A nanobody against a Sphingomonas EthD family reductase

The starting design is a 120-residue nanobody that meets its target, an EthD family reductase from Sphingomonas, with its CDR3 loop and one face of its framework. Structures and binding outcomes alike are predictions, with no experiment behind them.

Target sequence: MYILTITFANSTGATFDFDYFRNDHLPKIGRAFGPYGLGYASVLRGEEGVDGKAPPYFATVILSFREESGARDALASGDGQALLDDMAAFTNTKPVLQFNTPVA

Starting nanobody: QVQLQESGGGLVQPGGSLRLSCAASGSLSGLIGMGWYRQDPGKGRELVALIRTSGDINYAGSVKGRFTISRDNAKNTVYLEMSSLKPEDTAVYYCNAKFSISRGILTSFWGQGTQVTVSS

The two are predicted to dock like this:
């Protein structure tokens, strides 16, 4: 199992359009990455920090692929690159993208 | 409430040009950007061009060099100059206005959409 995480930081001056993200961007992920062995997806909206203050992240996307090659090929594909380009449609920040493996 | 009035769509031959306009009226407090998105039937909307009040402009890669977005501040109107149009530019084009509703959180208002058809 190989996991791609995408995080959108709530830094000073950062903006995030949840309407477009939820209604227009997220459906594209399923179509683009499903053929590459995407098995499980979790999409989290930041509500607040545990200290009760503004959340450090607007959103966190967790994408579980069956294999490492699937995750890498999905991002390298034309559809994967188009998803990265589409991020300008809803945020003015660069997300942090990271490959992960489960510890437990 | 904000209202968005779109105009300028239509039928054009490949290689042709069109100019879209979108006038914003009503309450504009919190406006941080305006632009254009487009949608084919059965697909999600995609960004075409966005101009923010900061002056930042974003274009989709597929339209760079062919489309130009501009804003007339006095009229609260954005324009999309489309040139070298291709059949793949055929879509419903939606004006979009982004408003700040809390720190960093935006919402979008959409126009009714205008059809652009590029066909020989």
């Amino acid at each position: 199992m190989y996991i791609l995480t995408i995080t959108f930081a709530n830094s000073t001056g950062a903006t995030f359009d949840f309407d477009y993200f939820r209604n227009d961007h997220l459906p594209k992920i399923g179509r683009a990455f499903g053929p590459y062995g995407l098995g499980y997806a979790s999409v989290l909206r930041g509500e607040e920090g545990v200290d009760g203050k503004a959340p450090p992240y607007f959103a966190t996307v967790i994408l579980s692929f069956r294999e490492e090659s699937g995750a890498r090929d999905a991002l390298a594909s034309g559809d994967g690159q188009a998803l990265l380009d589409d991020m300008a449609a809803f945020t003015n920040t660069k997300p942090v993208l990271q490959f992960n493996t489960p510890v437990a | 409430q904000v209202q968005l009035q779109e105009s300028g769509g239509g039928l054009v031959q490949p290689g042709g040009s069109l100019r879209l306009s979108c006038a914003a009226s009503g309450s504009l407090s919190g406006l941080i950007g305006m632009g254009w998105y487009r949608q084919d039937p059965g697909k999600g909307r995609e960004l075409v061009a966005l101009i923010r009040t900061s002056g930042d402009i974003n274009y989709a890669g597929s339209v760079k060099g062919r489309f130009t977005i501009s804003r007339d501040n006095a009229k609260n109107t954005v324009y999309l100059e489309m040139s070298s149009l291709k059949p793949e530019d055929t879509a419903v084009y939606y004006c979009n206005a982004k408003f700040s509703i809390s720190r960093g959180i935006l919402t979008s208002f959409w126009g009714q959409g205008t059809q652009v058809t590029v066909s020989s």

Residues are numbered sequentially along each chain, not by an antibody scheme. In CDR3, Gly104 and Leu106 form backbone hydrogen bonds with target Phe16, and Ile105 rests against target Phe18 and Phe58. Nanobody Lys98, Thr107 and Ser108 engage the target's Asp17 and Asp19. Framework residues Tyr37, Leu47 and Trp110 together cover target Tyr20, Ala88 and Ala89, all in helices, while the nanobody's Arg45 forms a salt bridge with target Asp24.

Every mutation is in the nanobody. Each variant is made from, and compared with, the best design so far, called the incumbent.

1. Mutating lysine 98 to asparagine is predicted to diminish binding sharply. Lys98 forms a salt bridge with target Asp17 and a hydrogen bond to the backbone of target Ala89, whereas the variant has no reliable placement. Asparagine is shorter and neutral, so it probably lacks both the reach and the charge for this role.

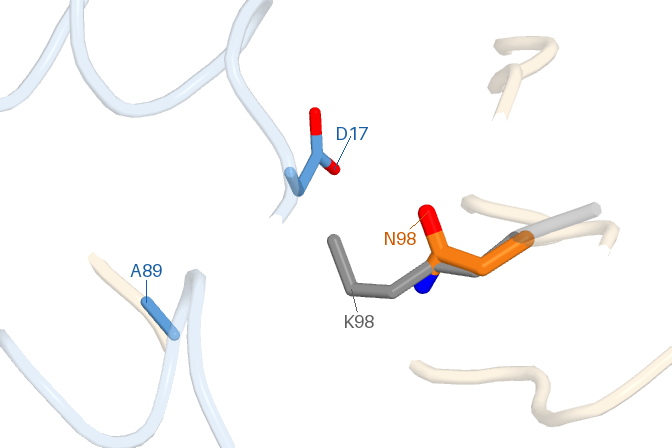
Lysine 98 to asparagine, laid onto the earlier pose near target Asp17 and Ala89, with the old side chain gray, the new one orange and target residues blue. In every panel, a dashed line is a polar contact in that particular model; the discussion ignores those that don't recur across predictions.

2. With glycine 104 changed to tyrosine, the nanobody is far less likely to bind, by the model. Gly104 pairs with the backbone of target Phe16, and the variant's pose is uncertain. A large ring may not fit where the chains run so close, or the loop may need glycine's conformational freedom.

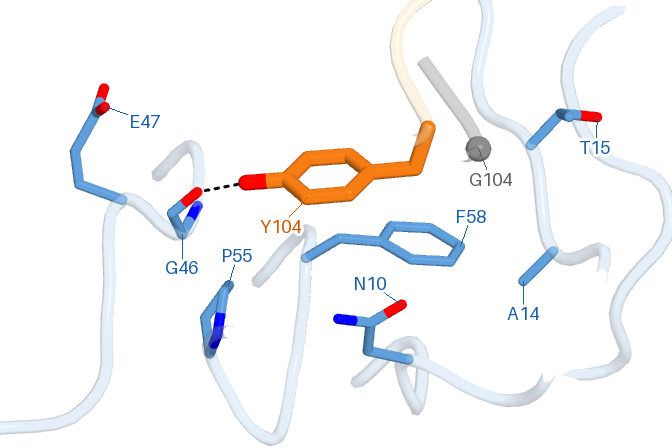
Glycine 104 to tyrosine, with target Asn10, Ala14, Thr15 and Phe58.

3. Isoleucine 105 to glycine leaves predicted binding about the same. Packing against target Phe18 and Phe58 gives way to glancing contact, but nanobody Arg52 now meets target Asn92 and nanobody Arg103 engages target Glu47. These gains may offset the loss, or isoleucine may contribute little. The starting design remains the incumbent.

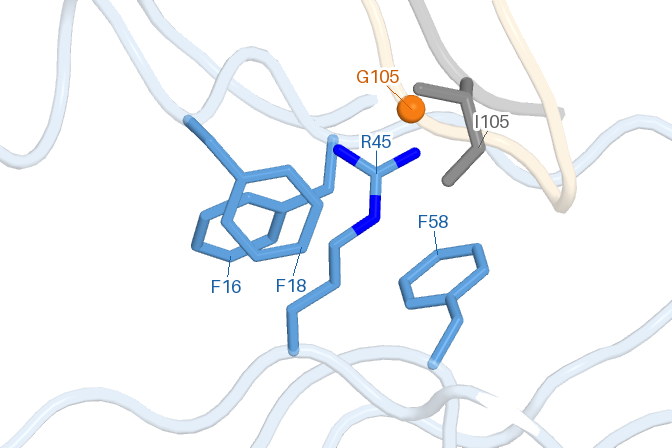
Isoleucine 105 to glycine, with target Phe16, Phe18, Arg45 and Phe58.

4. Combining glycine 104 to tyrosine, isoleucine 105 to valine and leucine 106 to threonine greatly diminishes predicted binding. These positions supply the backbone pairing with target Phe16 and the packing around it, and the variant cannot be placed with confidence. Tyr104 has a similar effect alone, so little can be learned about the other two mutations.

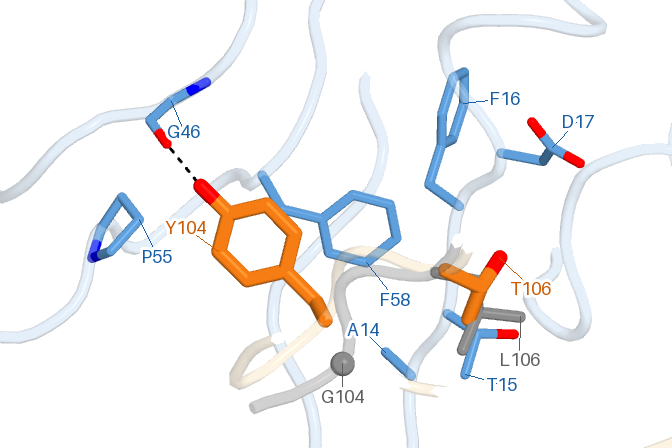
Glycine 104 to tyrosine and leucine 106 to threonine, with target Thr15, Phe16, Asp17 and Phe58.

5. A variant carrying glycine 104 to valine, leucine 106 to aspartate and serine 108 to aspartate is much less likely to bind, by the model. No dependable pose emerges. Leu106 and Ser108 both contact target Asp17, so the new carboxylates could be repelled there, and valine could crowd position 104. These effects cannot be separated.

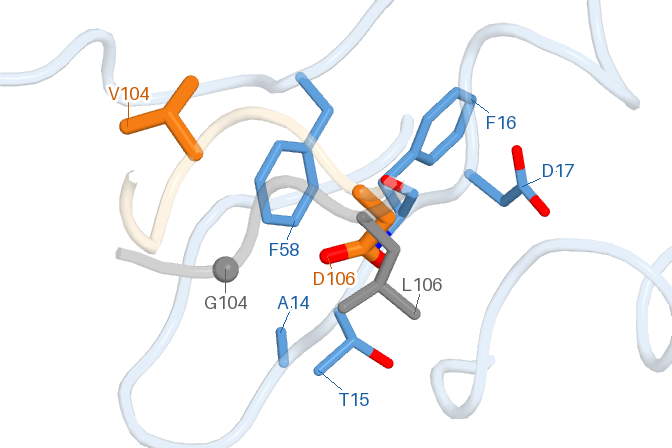
Glycine 104 to valine and leucine 106 to aspartate, laid onto the earlier pose near target Thr15, Phe16 and Asp17.

6. Isoleucine 105 to tyrosine is predicted to boost binding. The tyrosine keeps the packing on target Phe18 and Phe58, extends it to Pro55, and hydrogen-bonds to the target backbone at Gly46 and Phe58. Nearby, nanobody Arg103 gains hydrogen bonds with target Asn10 and Glu47, and nanobody Arg52 meets target Asn92. A ring with a polar tip appears to suit a site that offers both hydrophobic side chains and available backbone groups. This variant becomes the incumbent.

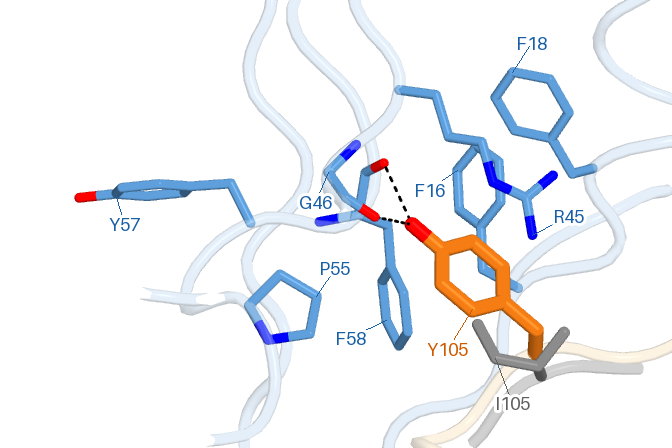
Isoleucine 105 to tyrosine, with target Phe18, Gly46, Pro55 and Phe58.

7. Together, arginine 103 to lysine, glycine 104 to phenylalanine and tyrosine 105 to phenylalanine cause a steep fall in predicted binding. In the incumbent, Arg103 forms a salt bridge with target Glu48 and hydrogen bonds to the backbone of Glu47 and Gly52. The variant, whose pose is unresolved, gives up that guanidinium group and the Tyr105 hydroxyl while putting a ring at 104. Any of these could contribute.

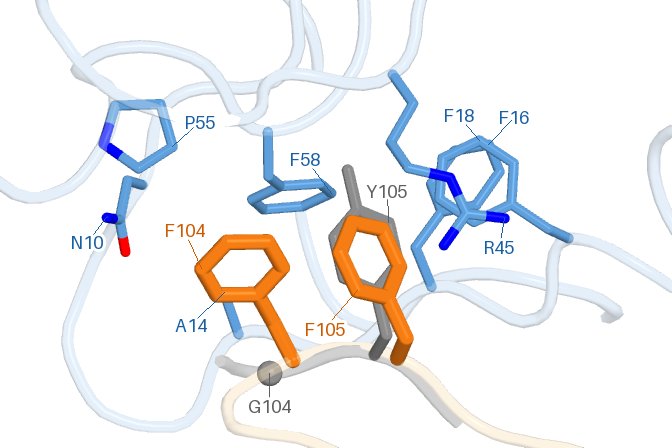
Glycine 104 to phenylalanine and tyrosine 105 to phenylalanine, with target Phe16, Phe18, Pro55 and Phe58.

8. Lysine 98 to asparagine, now alongside Tyr105, again makes binding far less likely, by the model. No trustworthy pose is found. The added contacts of Tyr105 apparently cannot make up for losing the lysine that links target Asp17 and Ala89.

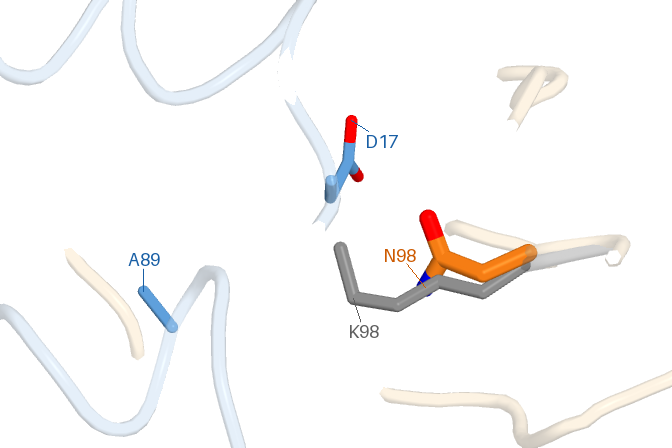
Lysine 98 to asparagine, laid onto the earlier pose near target Asp17 and Ala89.

9. Isoleucine 32 to valine, serine 54 to aspartate and serine 102 to glycine jointly boost predicted binding. The positions lie in CDR1, CDR2 and CDR3 respectively, and none touches the target consistently before or after, so their contacts do not explain the gain. An indirect effect on loop shape is possible, but no single mutation can be credited. All three join Tyr105 in the new incumbent.

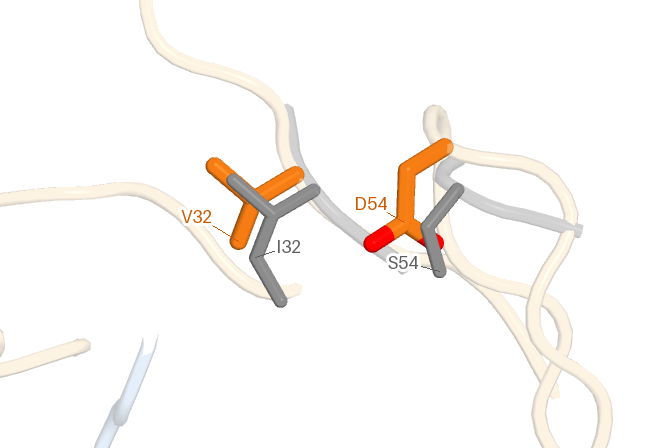
Isoleucine 32 to valine and serine 54 to aspartate, with no target residue close enough to be drawn.

10. The model finds binding much less likely with arginine 103 to tyrosine, leucine 106 to valine and threonine 107 to tyrosine. Tyr103 still lies against target Ala54 and Pro55 but lacks arginine's hydrogen bonds to Glu47 and Gly52. Val106 keeps the backbone pairing with target Phe16 without packing on it, Tyr107 loses the bond to target Asp19, and Tyr105 loses contact with target Phe18. The cost may be spread across the loop.

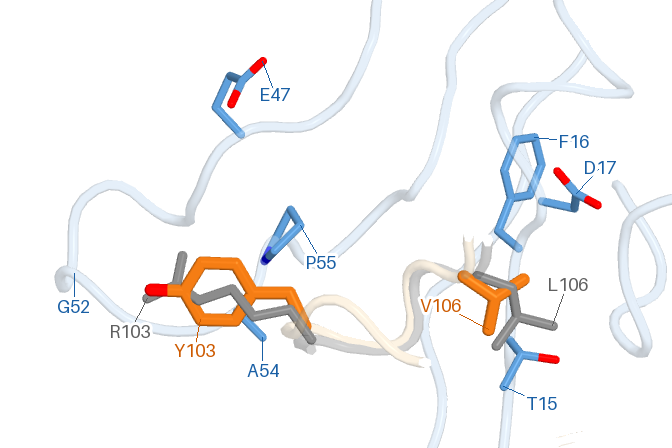
Arginine 103 to tyrosine and leucine 106 to valine, with target Phe16, Glu47, Gly52 and Pro55.

11. Changing lysine 98 to histidine strongly diminishes predicted binding. The salt bridge to target Asp17 disappears, and histidine only grazes that residue and Ala89. Like asparagine, it is shorter than lysine and largely uncharged at neutral pH, which supports the inference that this position needs a long, positive side chain.

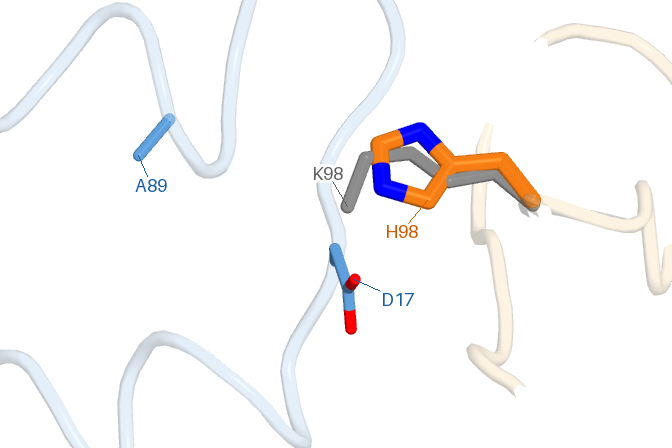
Lysine 98 to histidine, with target Asp17 and Ala89.

12. Arginine 103 to aspartate, tyrosine 105 to phenylalanine and serine 108 to arginine are together predicted to diminish binding substantially. Asp103 loses the hydrogen bonds to target Glu47 and Gly52, and Phe105 loses those to target Gly46 and Phe58. Arg108 trades serine's bond to target Asp17 for a salt bridge with Asp24, while the nanobody's Arg45 loses its own bridge to that residue, suggesting competition. Nanobody Thr107 and Trp110 also lose their contacts with target Asp19 and Tyr20.

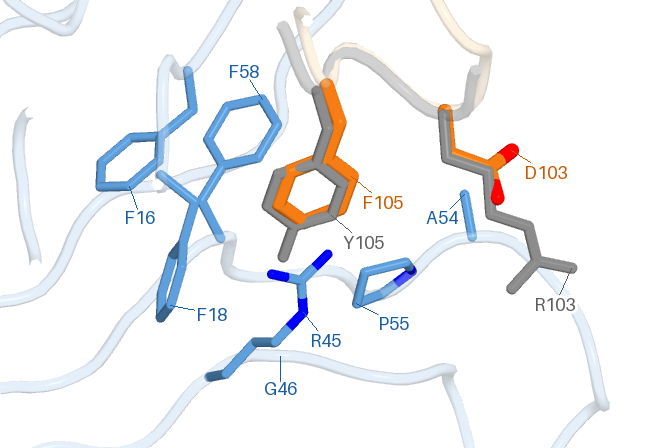
Arginine 103 to aspartate and tyrosine 105 to phenylalanine, with target Gly46, Ala54, Pro55 and Phe58.

13. After threonine 107 is changed to serine, the nanobody is about as likely to bind as before, by the model. The hydrogen bond to target Asp19 is gone, and serine merely brushes Asp17 and Asp19. That bond therefore seems to matter little. The incumbent keeps Thr107.

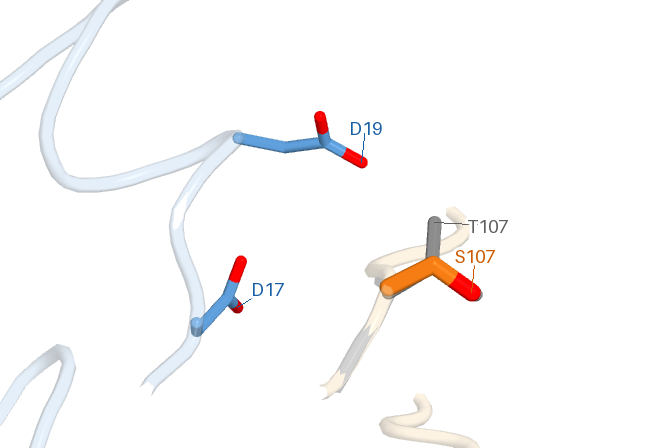
Threonine 107 to serine, with target Asp17 and Asp19.

14. The combination of arginine 103 to glutamate, tyrosine 105 to leucine and leucine 106 to lysine makes binding far less likely, by the model. The variant has no credible pose. Glutamate cannot donate arginine's hydrogen bonds to target Glu47 and Gly52, leucine lacks tyrosine's ring and hydroxyl, and lysine puts a charge where leucine packs on target Phe16. Their separate contributions are unknown.

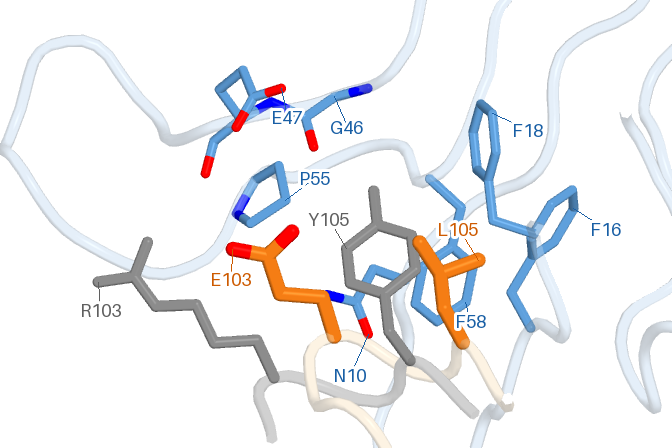
Arginine 103 to glutamate and tyrosine 105 to leucine, laid onto the earlier pose near target Phe18, Glu47, Pro55 and Phe58.

15. Leucine 106 to asparagine diminishes predicted binding. The backbone bond to target Phe16 and the contact with Asp17 persist, but packing on Thr15 and Phe16 is lost. A polar amide may be poorly accommodated against this stretch of the target.

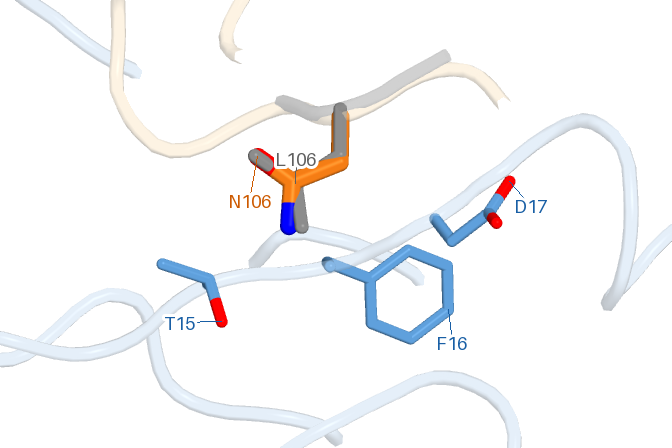
Leucine 106 to asparagine, with target Thr15, Phe16 and Asp17.

16. Mutating leucine 106 to alanine has no clear effect on predicted binding. Alanine retains only the backbone bond to target Phe16, while nanobody Asn58 regains contact with target Ala88. Leucine's packing thus looks dispensable, and asparagine's penalty more plausibly comes from its polarity. The incumbent keeps Leu106.

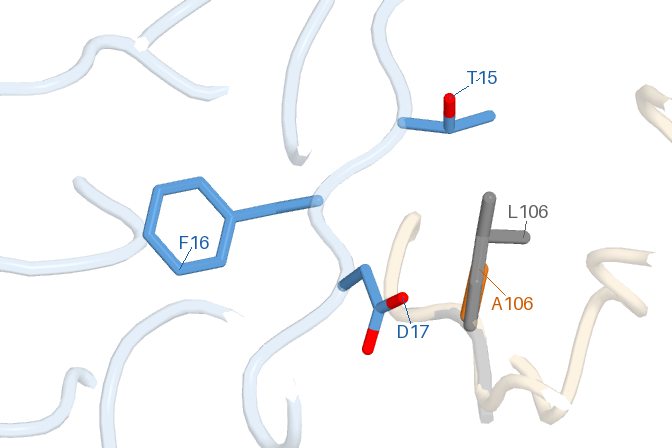
Leucine 106 to alanine, with target Thr15, Phe16 and Asp17.

17. With tyrosine 105 changed to histidine, binding becomes much less likely, by the model. In the incumbent, Tyr105 packs against target Phe16, Phe18, Arg45 and Phe58 and hydrogen-bonds to the backbone of Gly46 and Phe58. Histidine keeps only the packing on Phe58, and nanobody Arg103 loses its bonds to target Asn10 and Gly52. The smaller, more polar ring probably cannot span the site or steady its neighbor.

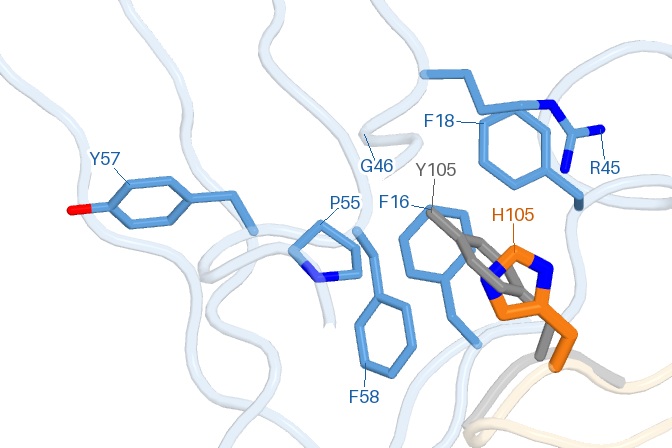
Tyrosine 105 to histidine, with target Phe16, Phe18, Arg45, Gly46 and Phe58.

18. Introducing tyrosine 105 to glycine, leucine 106 to isoleucine and serine 108 to arginine is predicted to diminish binding severely. The pose is undetermined. Glycine is tolerated in place of the original isoleucine, but here it removes tyrosine's wider network of contacts. Ser108, which bonds to target Asp17, and Leu106 change too, so the loss cannot be assigned to one position.

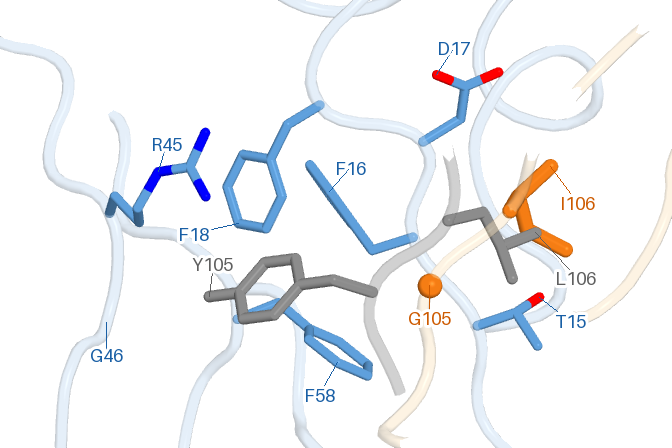
Tyrosine 105 to glycine and leucine 106 to isoleucine, with target Thr15, Phe16, Phe18 and Phe58.

19. Leucine 106 to arginine produces a large drop in predicted binding. Arginine keeps the backbone bond to target Phe16 and contact with Thr15 and Asp17, losing only the packing on Phe16, and forms no salt bridge with Asp17. Since alanine loses more contacts without penalty, the contacts do not explain the drop. As with asparagine, polarity may be the cause.

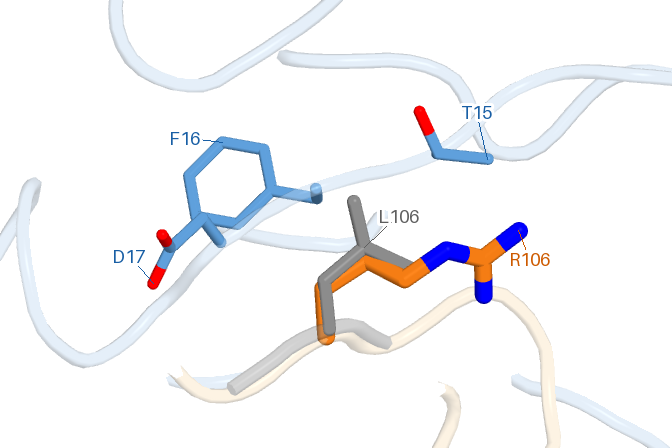
Leucine 106 to arginine, with target Thr15, Phe16 and Asp17.

The best design is variant 9, which carries isoleucine 32 to valine, serine 54 to aspartate, serine 102 to glycine and isoleucine 105 to tyrosine. By the model, it is far more likely to bind than the starting design, and its interface is predicted with confidence.

Best design: QVQLQESGGGLVQPGGSLRLSCAASGSLSGLVGMGWYRQDPGKGRELVALIRTDGDINYAGSVKGRFTISRDNAKNTVYLEMSSLKPEDTAVYYCNAKFSIGRGYLTSFWGQGTQVTVSS

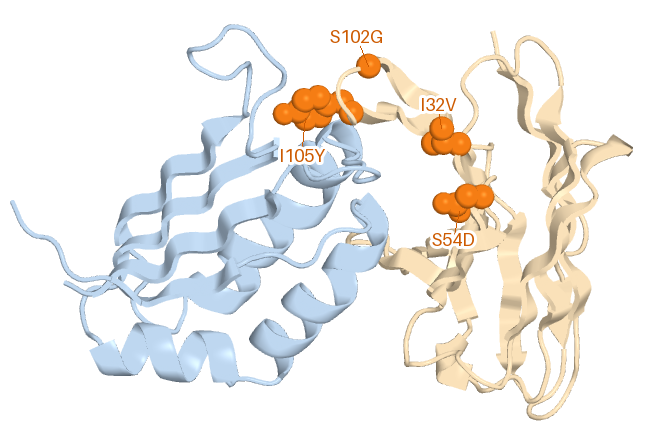
The whole final complex, with the target pale blue, the nanobody pale orange and the side chains that differ from the start as orange spheres.

Against this target, the predictions favor a CDR3 that pairs with the backbone of target Phe16 through positions 104 and 106, with glycine at 104 and a nonpolar residue such as leucine or alanine at 106. They favor lysine at 98 for target Asp17, and tyrosine at 105 to pack against target Phe18 and Phe58 while hydrogen-bonding to the target backbone. Arg103 and Ser108 appear worth keeping, although they are changed only in combinations, and position 107 accepts threonine or serine. Val32, Asp54 and Gly102 are favored as a set. The framework contacts with target Tyr20, Asp24, Ala88 and Ala89 are present in both the starting and best designs but are not tested directly. The predictions argue against short, neutral residues at 98, bulk at 104, histidine at 105, and polar or charged side chains at 106.